# Tuning a minibinder against a Clostridium acyl-ACP thioesterase

The target is an acyl-ACP thioesterase from Clostridium, a type of enzyme that releases fatty acids from acyl carrier protein. The modelled binding site consists mostly of strands and loops, and mixes aromatic, aliphatic and charged side chains.

Target sequence: MSKSFTKKYEIHYYEVNSKMRCKLPSIINFLEDVGTQQSESLGGGIEYCKKNNCGWVFYKYDIKIHRYPLFGETISITTEPVGFKKFYGLRNYKINDEAGNIIGEGSALFFLIDIEKRRPMRIQQEQYDFYGVDGDIDYNISMDKIEKIDENQYNKQFSIRYSDIDSNNHVNNVKYFEWAMEAIPLDVINNYELRRIKVIFEKETNYGEVISSSATIKVLDDNKLKSYHTIRNAEDVDAALIEAEWEKCAH

Starting sequence of the 66-residue helical minibinder: MTFEEVEKALSGKDSEKLVEAIGEQIEKEYRVRKSGEMTKEEEDEIYEHIADLMKKHWEENGFRLL

Co-folded model of the target and the binder:
């Protein structure tokens, strides 16, 4: 059976917003960190990928957050690569508070890429062995769709900075979440909490580009909103599509 | 199954459906070759072909991982 991995995270001052609640981008960073640490511990990390001219890229996220942890809290994040199918894999996450309550959960779909040929690559048997995946799943992996809409109510532009580039010489995935949230009016940020976010990554962006972040908000009911986001590169091509669900803060 | 037939079977699928379609195509190719054992080389050629189709499909639909 597939191997799980758990890491604890203490919420630091620089990881919280003005309400002292952990920010969504900080949570995304933890999810990527826990997966990376598992890969390193199992032998499928940086050295293996370099030797084999391959890399894992995240294609789609679907993350649910029931409660944002507070400054000084310690949370546990458990991750598991739950299935492979030829070129791609599904990874799950579970977030627990210190008392063991589930405060978040999610899934990521990722591809193995041949770096030299710049295309999908068949997952090596060694990867199945590293993660304890017995073979390909016998069902098609399916995650909820992300809808693109033509409406752009709110728009902001951002210059990609050197500090946005991660150790792989790519814009850190977390930046796309930050850019999406910055397009949302502050009134929504202050009065609603994001409960679910789905992201699909379609094209990378590069240092020196100016990207656009567009958002549209639809009212679902008295307490719930849905937002639709498009991140576009300098050539006006979609780099990421995002859907988020928001719930009014209890006060 | 020819390259053109595989391309047609994958045509018009969105990125999420591409993963499903590739899985189905691989299974079809395996079944076609099951009566004679498929060599590793033959299997690798099929996957190389499918990987090129995925790249082409992603480029045509504006999706690129790299």
């Amino acid at each position: 059976m597939s191997k799980s991995f758990t890491k604890k995270y203490e919420i630091h001052y620089y990881e919280v917003n003005s309400k002292m609640r952990c920010k969504l981008p900080s949570i995304i960073n933890f999810l990527e960190d826990v997966g990376t640490q598992q890969s390193e511990s199992l032998g499928g990390g940086i050295e293996y990928c370099k030797k084999n001219n391959c890399g894992w890229v995240f294609y789609k996220y679907d993350i649910k957050i029931h409660r944002y942890p507070l400054f000084g809290e310690t949370i546990s994040i458990t991750t598991e690569p739950v299935g492979f199918k030829k070129f791609y894999g599904l990874r799950n996450y579970k977030i627990n508070d210190e008392a063991g309550n589930i405060i978040g959960e999610g899934s990521a779909l990722f591809f193995l890429i041949d770096i030299e040929k710049r295309r999908p690559m068949r997952i090596q048997q060694e990867q199945y062995d590293f993660y304890g995946v017995d073979g390909d799943i016998d069902y098609n992996i399916s995650m909820d769709k992300i809808e693109k809409i033509d409406e752009n109510q709110y728009n902001k532009q951002f210059s990609i900075r050197y500090s946005d580039i991660d150790s792989n010489n790519h814009v850190n995935n977390v930046k796309y979440f930050e850019w999406a949230m910055e397009a949302i009016p502050l009134d929504v940020i202050n009065n609603y909490e994001l409960r679910r976010i789905k992201v699909i990554f379609e094209k990378e962006t590069n240092y020196g580009e100016v990207i656009s972040s567009s958002a549209t908000i639809k009212v679902l009911d008295d307490n719930k909103l849905k937002s639709y986001h498009t991140i576009r590169n300098a050539e006006d091509v979609d780099a990421a599509l995002i859907e988020a669900e928001w719930e009014k803060c209890a006060h | 199954m020819t390259f053109e037939e595989v391309e047609k079977a994958l045509s018009g699928k969105d990125s999420e459906k591409l993963v499903e379609a590739i899985g189905e195509q691989i299974e079809k190719e395996y079944r076609v070759r099951k009566s004679g054992e498929m060599t590793k080389e033959e299997e690798d050629e099929i996957y190389e072909h499918i990987a090129d189709l995925m790249k082409k499909h992603w480029e045509e639909n504006g999706f690129r991982l790299l």

Nothing here is measured; every structure and every effect on binding is a prediction. Each mutant is made from, and compared with, the best design so far, called the template.

## Ala51Tyr

Ala51Tyr, in the binder's third helix, is expected to lower affinity for the target. It replaces a methyl group with a bulky phenolic side chain. Neither design can be placed reliably on the target, so contacts cannot explain the loss. Ala51 stays.

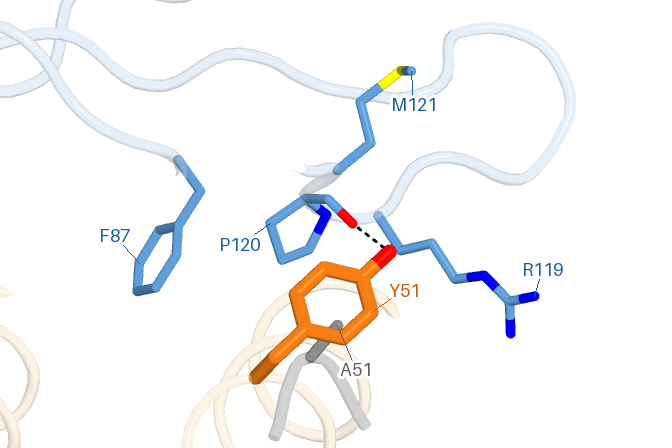
Ala51Tyr near target Phe87, Arg119 and Pro120, with the old side chain in gray, the new one in orange and target residues in blue. Only one of the repeated predictions is pictured each time, with dashes for its possible hydrogen bonds; the text counts only contacts that most of the models share.

## Glu16Trp

The Glu16Trp mutant is predicted to bind about as well as the template. Exchanging an acid for a large aromatic group in the second helix leaves the binding mode unresolved, so the tie says little about what this position prefers. Glu16 is kept.

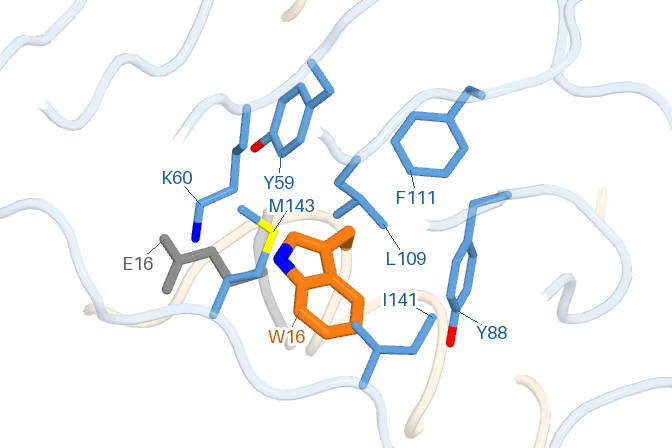
Glu16Trp with target Tyr59, Lys60, Tyr88 and Phe111.

## Glu20Thr

With Glu20Thr applied in the second helix, predicted binding is enhanced. The binder now takes up a defined position, in which Thr20 hydrogen-bonds to target Tyr88. A short, neutral hydroxyl side chain may fit here more easily than a long, charged one. This mutant becomes the template.

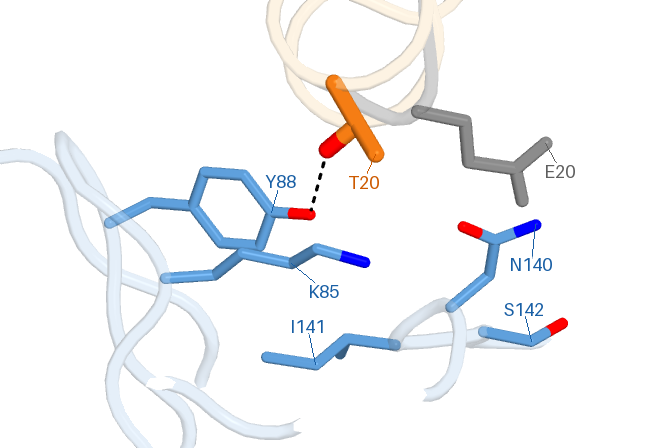
Glu20Thr with target Lys85, Tyr88 and Asn140.

## Ala51Phe

Relative to the template, Ala51Phe makes the modelled interaction weaker. Binder Ala51 rests against target Arg119, whereas the mutant has no dependable placement. Since tyrosine and phenylalanine both do worse, the likely problem is the bulk of the ring, with or without a hydroxyl. Alanine is retained.

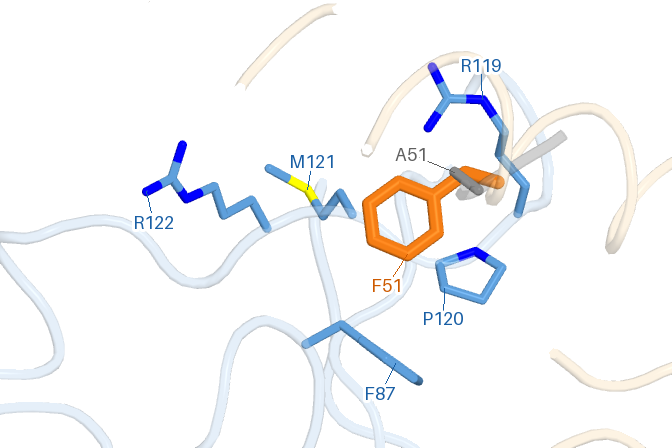
Ala51Phe with target Phe87, Arg119 and Arg122.

## Phe63His

If Phe63His is made in the loop after the third helix, binding is predicted to be poorer. Binder Phe63 lies against target Glu202; with histidine, the arrangement of the complex becomes uncertain. The smaller, more polar ring probably offers less nonpolar surface for packing. Phe63 stays.

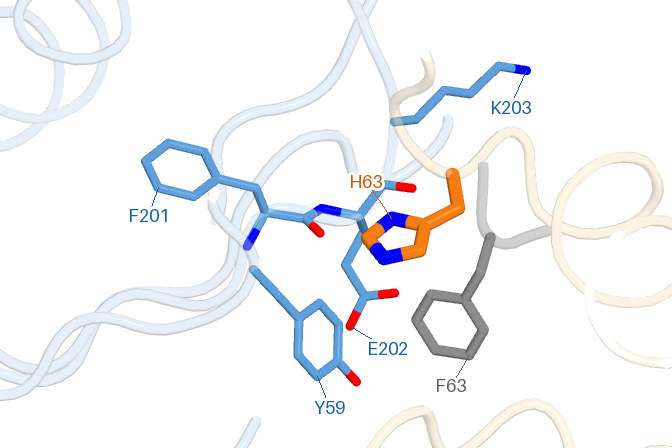
Phe63His with target Tyr59, Phe201 and Glu202.

## Asp14Met

The Asp14Met mutant is expected to bind less avidly than the template. Binder Asp14, in the loop before the second helix, forms a salt bridge with target Lys60. Uncharged methionine cannot replace that pairing, which may be why the mutant no longer docks convincingly. The template keeps aspartate.

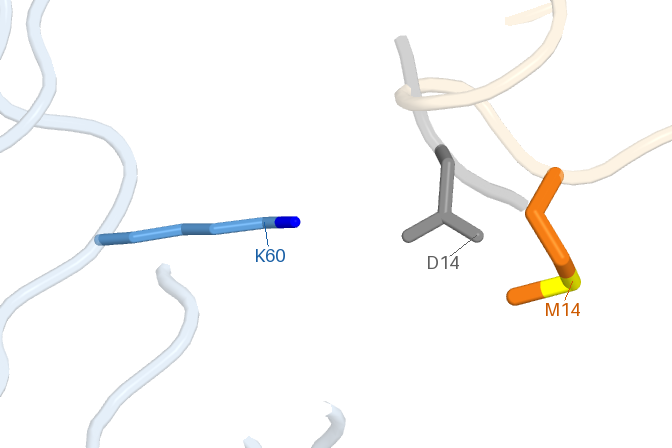
Asp14Met beside target Lys60, with the mutant laid onto the template's pose.

## Gly62Tyr

Gly62Tyr, in the binder's C-terminal loop, is expected to lower affinity. Gly62 only grazes target Lys203, yet the mutant loses its defined placement. Glycine allows backbone angles and close approaches that other residues resist, so tyrosine may distort or crowd the loop. Glycine stays.

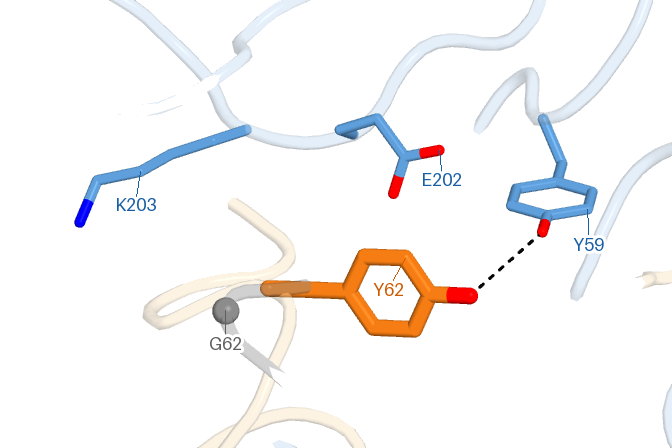
Gly62Tyr with target Tyr59, Glu202 and Lys203.

## Trp58Phe

For Trp58Phe, the prediction is worse binding. From the binder's third helix, Trp58 covers a hydrophobic patch formed by target Phe111, Ile113 and Pro120. The mutant has no clear binding mode, suggesting that a single ring is too small to stand in for the indole. Trp58 is kept.

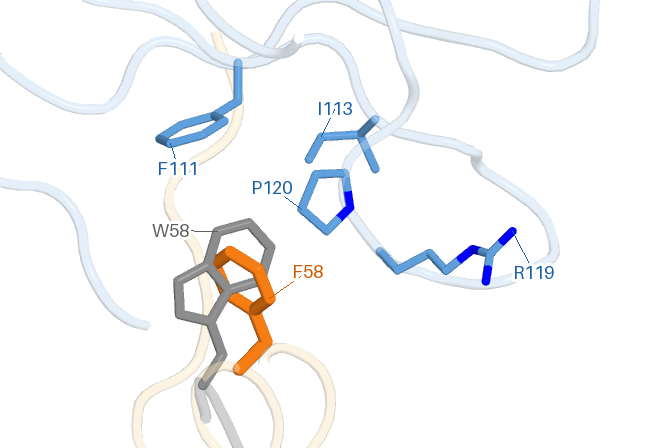
Trp58Phe with target Phe111, Ile113 and Pro120, with the mutant laid onto the template's pose.

## Glu29Ala

With Glu29Ala applied in the second helix, computed binding is greatly enhanced. Neither side chain makes a lasting contact with the target, but the binder as a whole shifts. Binder Ser15 gains a hydrogen bond to target Glu202, while binder Glu16 gains a backbone hydrogen bond to target Tyr59 and packing against target Lys145.

In exchange, binder Asp14 loses its salt bridge to target Lys60, and binder Ser15 and Glu16 stop packing against target Phe111 and Tyr88, respectively. The benefit appears indirect: alanine favors helices, and removing a charge may alter how the binder settles. Contacts at position 29 cannot explain it. This mutant becomes the template.

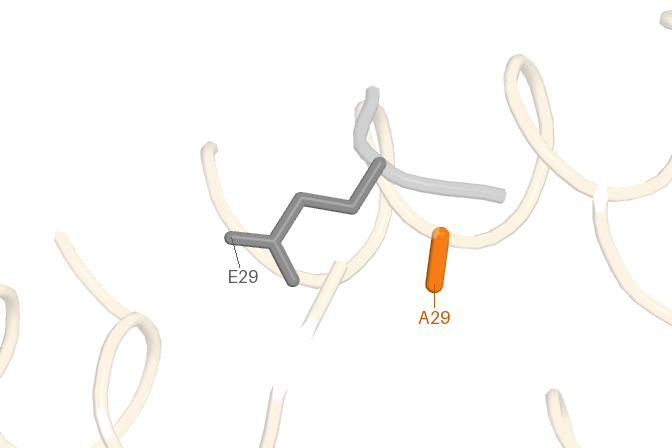
Glu29Ala, with the old binder laid onto the new pose and no target residue close enough to draw.

## Glu59Arg

Relative to the template, Glu59Arg makes the predicted interaction far weaker. Binder Glu59 has no persistent partner on the target, yet the mutant cannot be positioned reliably. The third helix, which carries this residue, faces target Lys117, Arg119 and Arg122, so reversing the charge may turn longer-range attraction into repulsion. Glu59 stays.

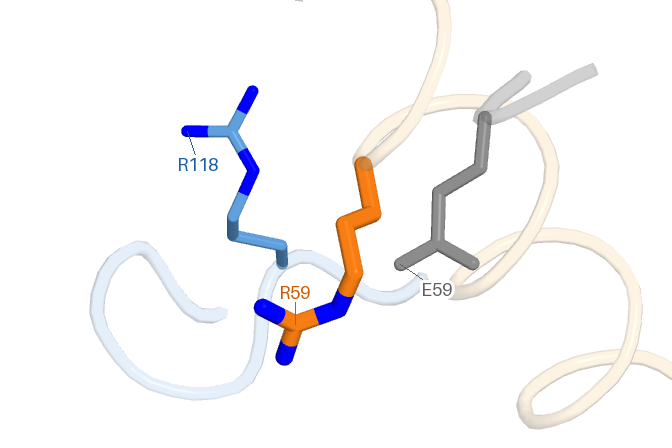
Glu59Arg near target Arg118.

## Asp44Trp

If Asp44Trp is made in the third helix, binding is expected to be much poorer. Binder Asp44 both packs against target Arg122 and forms a salt bridge with it; tryptophan keeps only the packing. Elsewhere, binder Ser15 loses its packing against target Tyr59, and binder Glu16 and Thr20 lose their backbone hydrogen bonds to target Tyr59 and Asn140, respectively. The missing charge, the added bulk or both seem to unsettle the wider interface. Aspartate is retained.

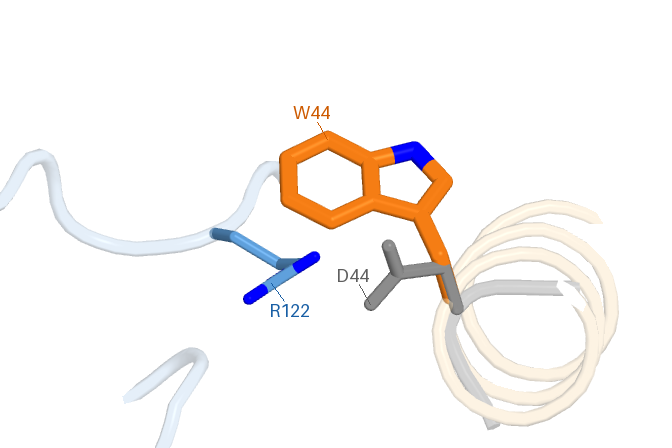
Asp44Trp beside target Arg122.

## Glu27Ser

The Glu27Ser mutant is predicted to bind more avidly than the template. In the binder's second helix, Glu27 packs against target Lys85, forms a salt bridge with it and hydrogen-bonds to the backbone of target Tyr139. Serine makes only a hydrogen bond to that lysine. However, the backbone of binder Gly23 now bonds to the same lysine, while binder Val19 loses its packing against target Tyr88.

A shorter side chain may let the lysine approach the helix, making the salt bridge worth giving up. This mutant becomes the template.

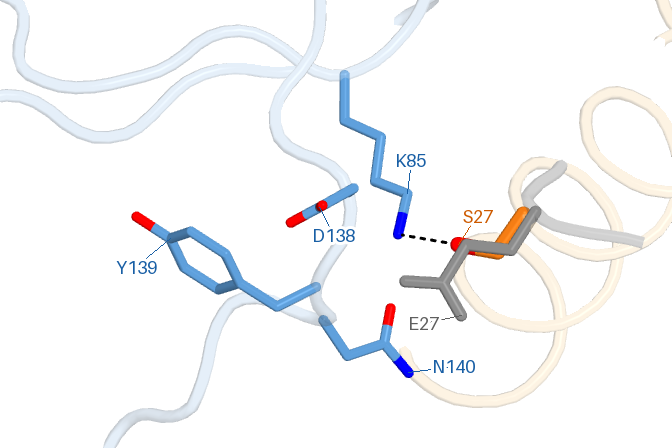
Glu27Ser with target Lys85, Asp138 and Tyr139.

## Ser15Trp

Ser15Trp, at the start of the binder's second helix, is expected to lower affinity. Ser15 hydrogen-bonds to target Tyr59 and Glu202, and also packs against that tyrosine. Tryptophan lies against target Tyr59 and Phe111 but makes none of those bonds, and the backbone link between binder Gly62 and target Lys203 also disappears. Extra nonpolar contact apparently fails to repay these losses. Ser15 stays.

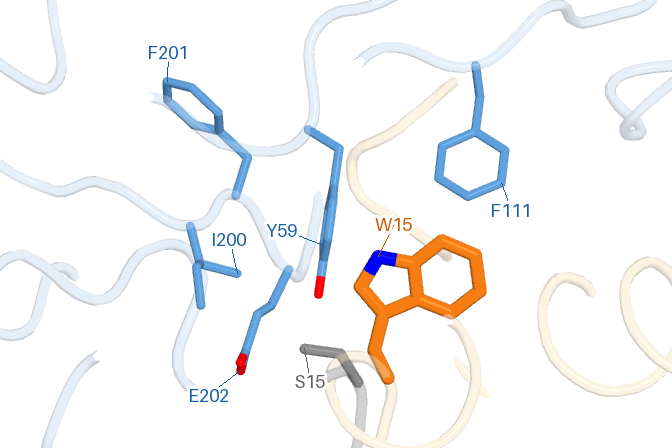
Ser15Trp with target Tyr59, Phe111 and Glu202.

## Asn61Tyr

For Asn61Tyr, predicted binding comes out about the same. In the binder's C-terminal loop, Asn61 merely brushes target Glu202, and tyrosine only skims target Glu202 and Lys203. The position seems too peripheral for the ring to contribute much. The template is unchanged.

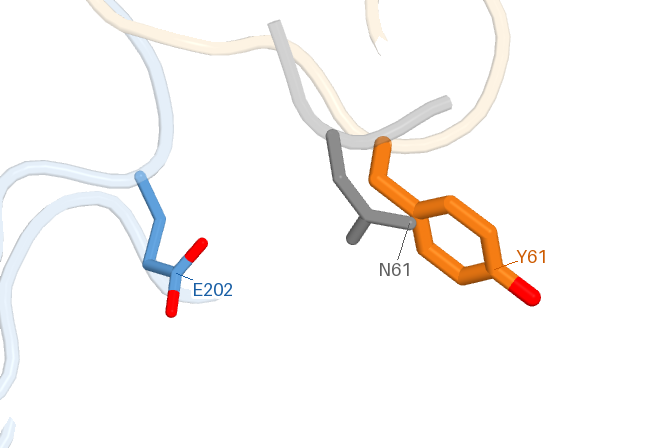
Asn61Tyr near target Glu202.

## Ser27Asp

With Ser27Asp applied, modelled binding is maintained. The hydrogen bond to target Lys85 becomes a salt bridge, but binder Gly23 loses its backbone bond to that lysine, and the two effects may cancel. Because aspartate matches serine while glutamate trails it, length seems to matter more than charge here. Ser27 is kept.

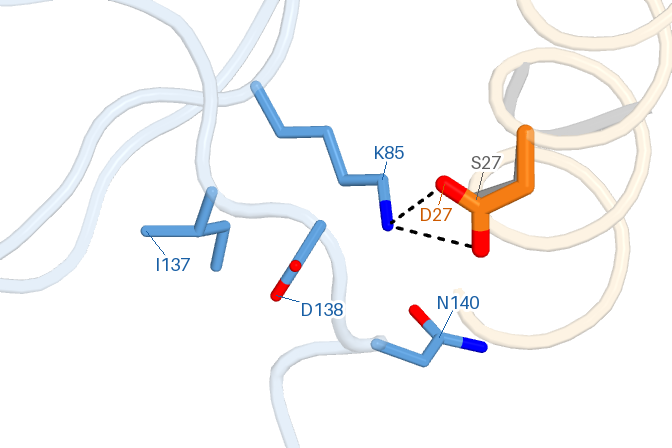
Ser27Asp with target Lys85, Asp138 and Asn140.

## Glu20Thr+Glu27Ser+Glu29Ala

The best design overall carries Glu20Thr+Glu27Ser+Glu29Ala. It is predicted to bind far better than the starting design, with a confidently modelled interface.

Final sequence: MTFEEVEKALSGKDSEKLVTAIGEQISKAYRVRKSGEMTKEEEDEIYEHIADLMKKHWEENGFRLL

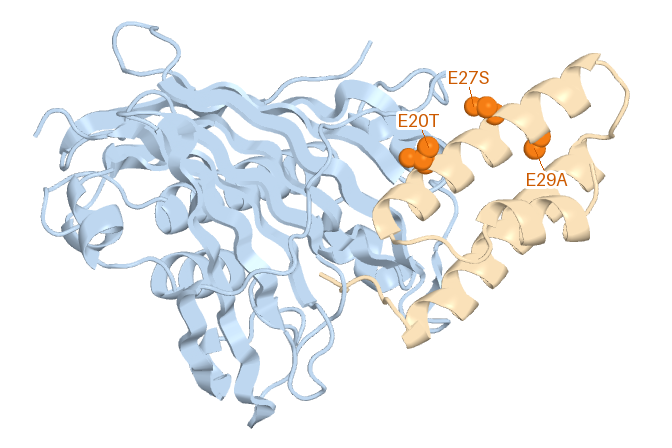
The whole final complex, with the target in pale blue, the binder in pale orange and the Glu20Thr+Glu27Ser+Glu29Ala side chains as orange spheres.

## What this target wants from a binder

Along the binder's second helix, the predictions favor small polar side chains at three positions: Ser15 against target Tyr59 and Glu202, Thr20 with its backbone bonded to target Asn140, and serine or aspartate at 27 for target Lys85. Binder Glu16 pairs with target Lys60 in the final model. Away from direct contact, alanine is strongly preferred to glutamate at binder position 29.

Along the third helix, they favor acids facing the target's basic surface. Binder Asp44, Glu48 and Asp52 form salt bridges in a network with target Arg119 and Arg122, although only Asp44 is tested by substitution. Nonpolar packing calls for a small binder Ala51 beside target Phe87 and Arg119, and a large binder Trp58 against target Ile113. In the following loop, binder Gly62 bonds to the backbone of target Lys203, and binder Phe63 rests against target Tyr59.

The predictions argue against bulky aromatics at binder positions 15, 44, 51 and 62, smaller rings at 58 and 63, and arginine at 59. Overall, they favor a binder that preserves its hydrophobic anchors, presents negative charge to the target's arginines and keeps side chains short at positions 15, 20 and 27.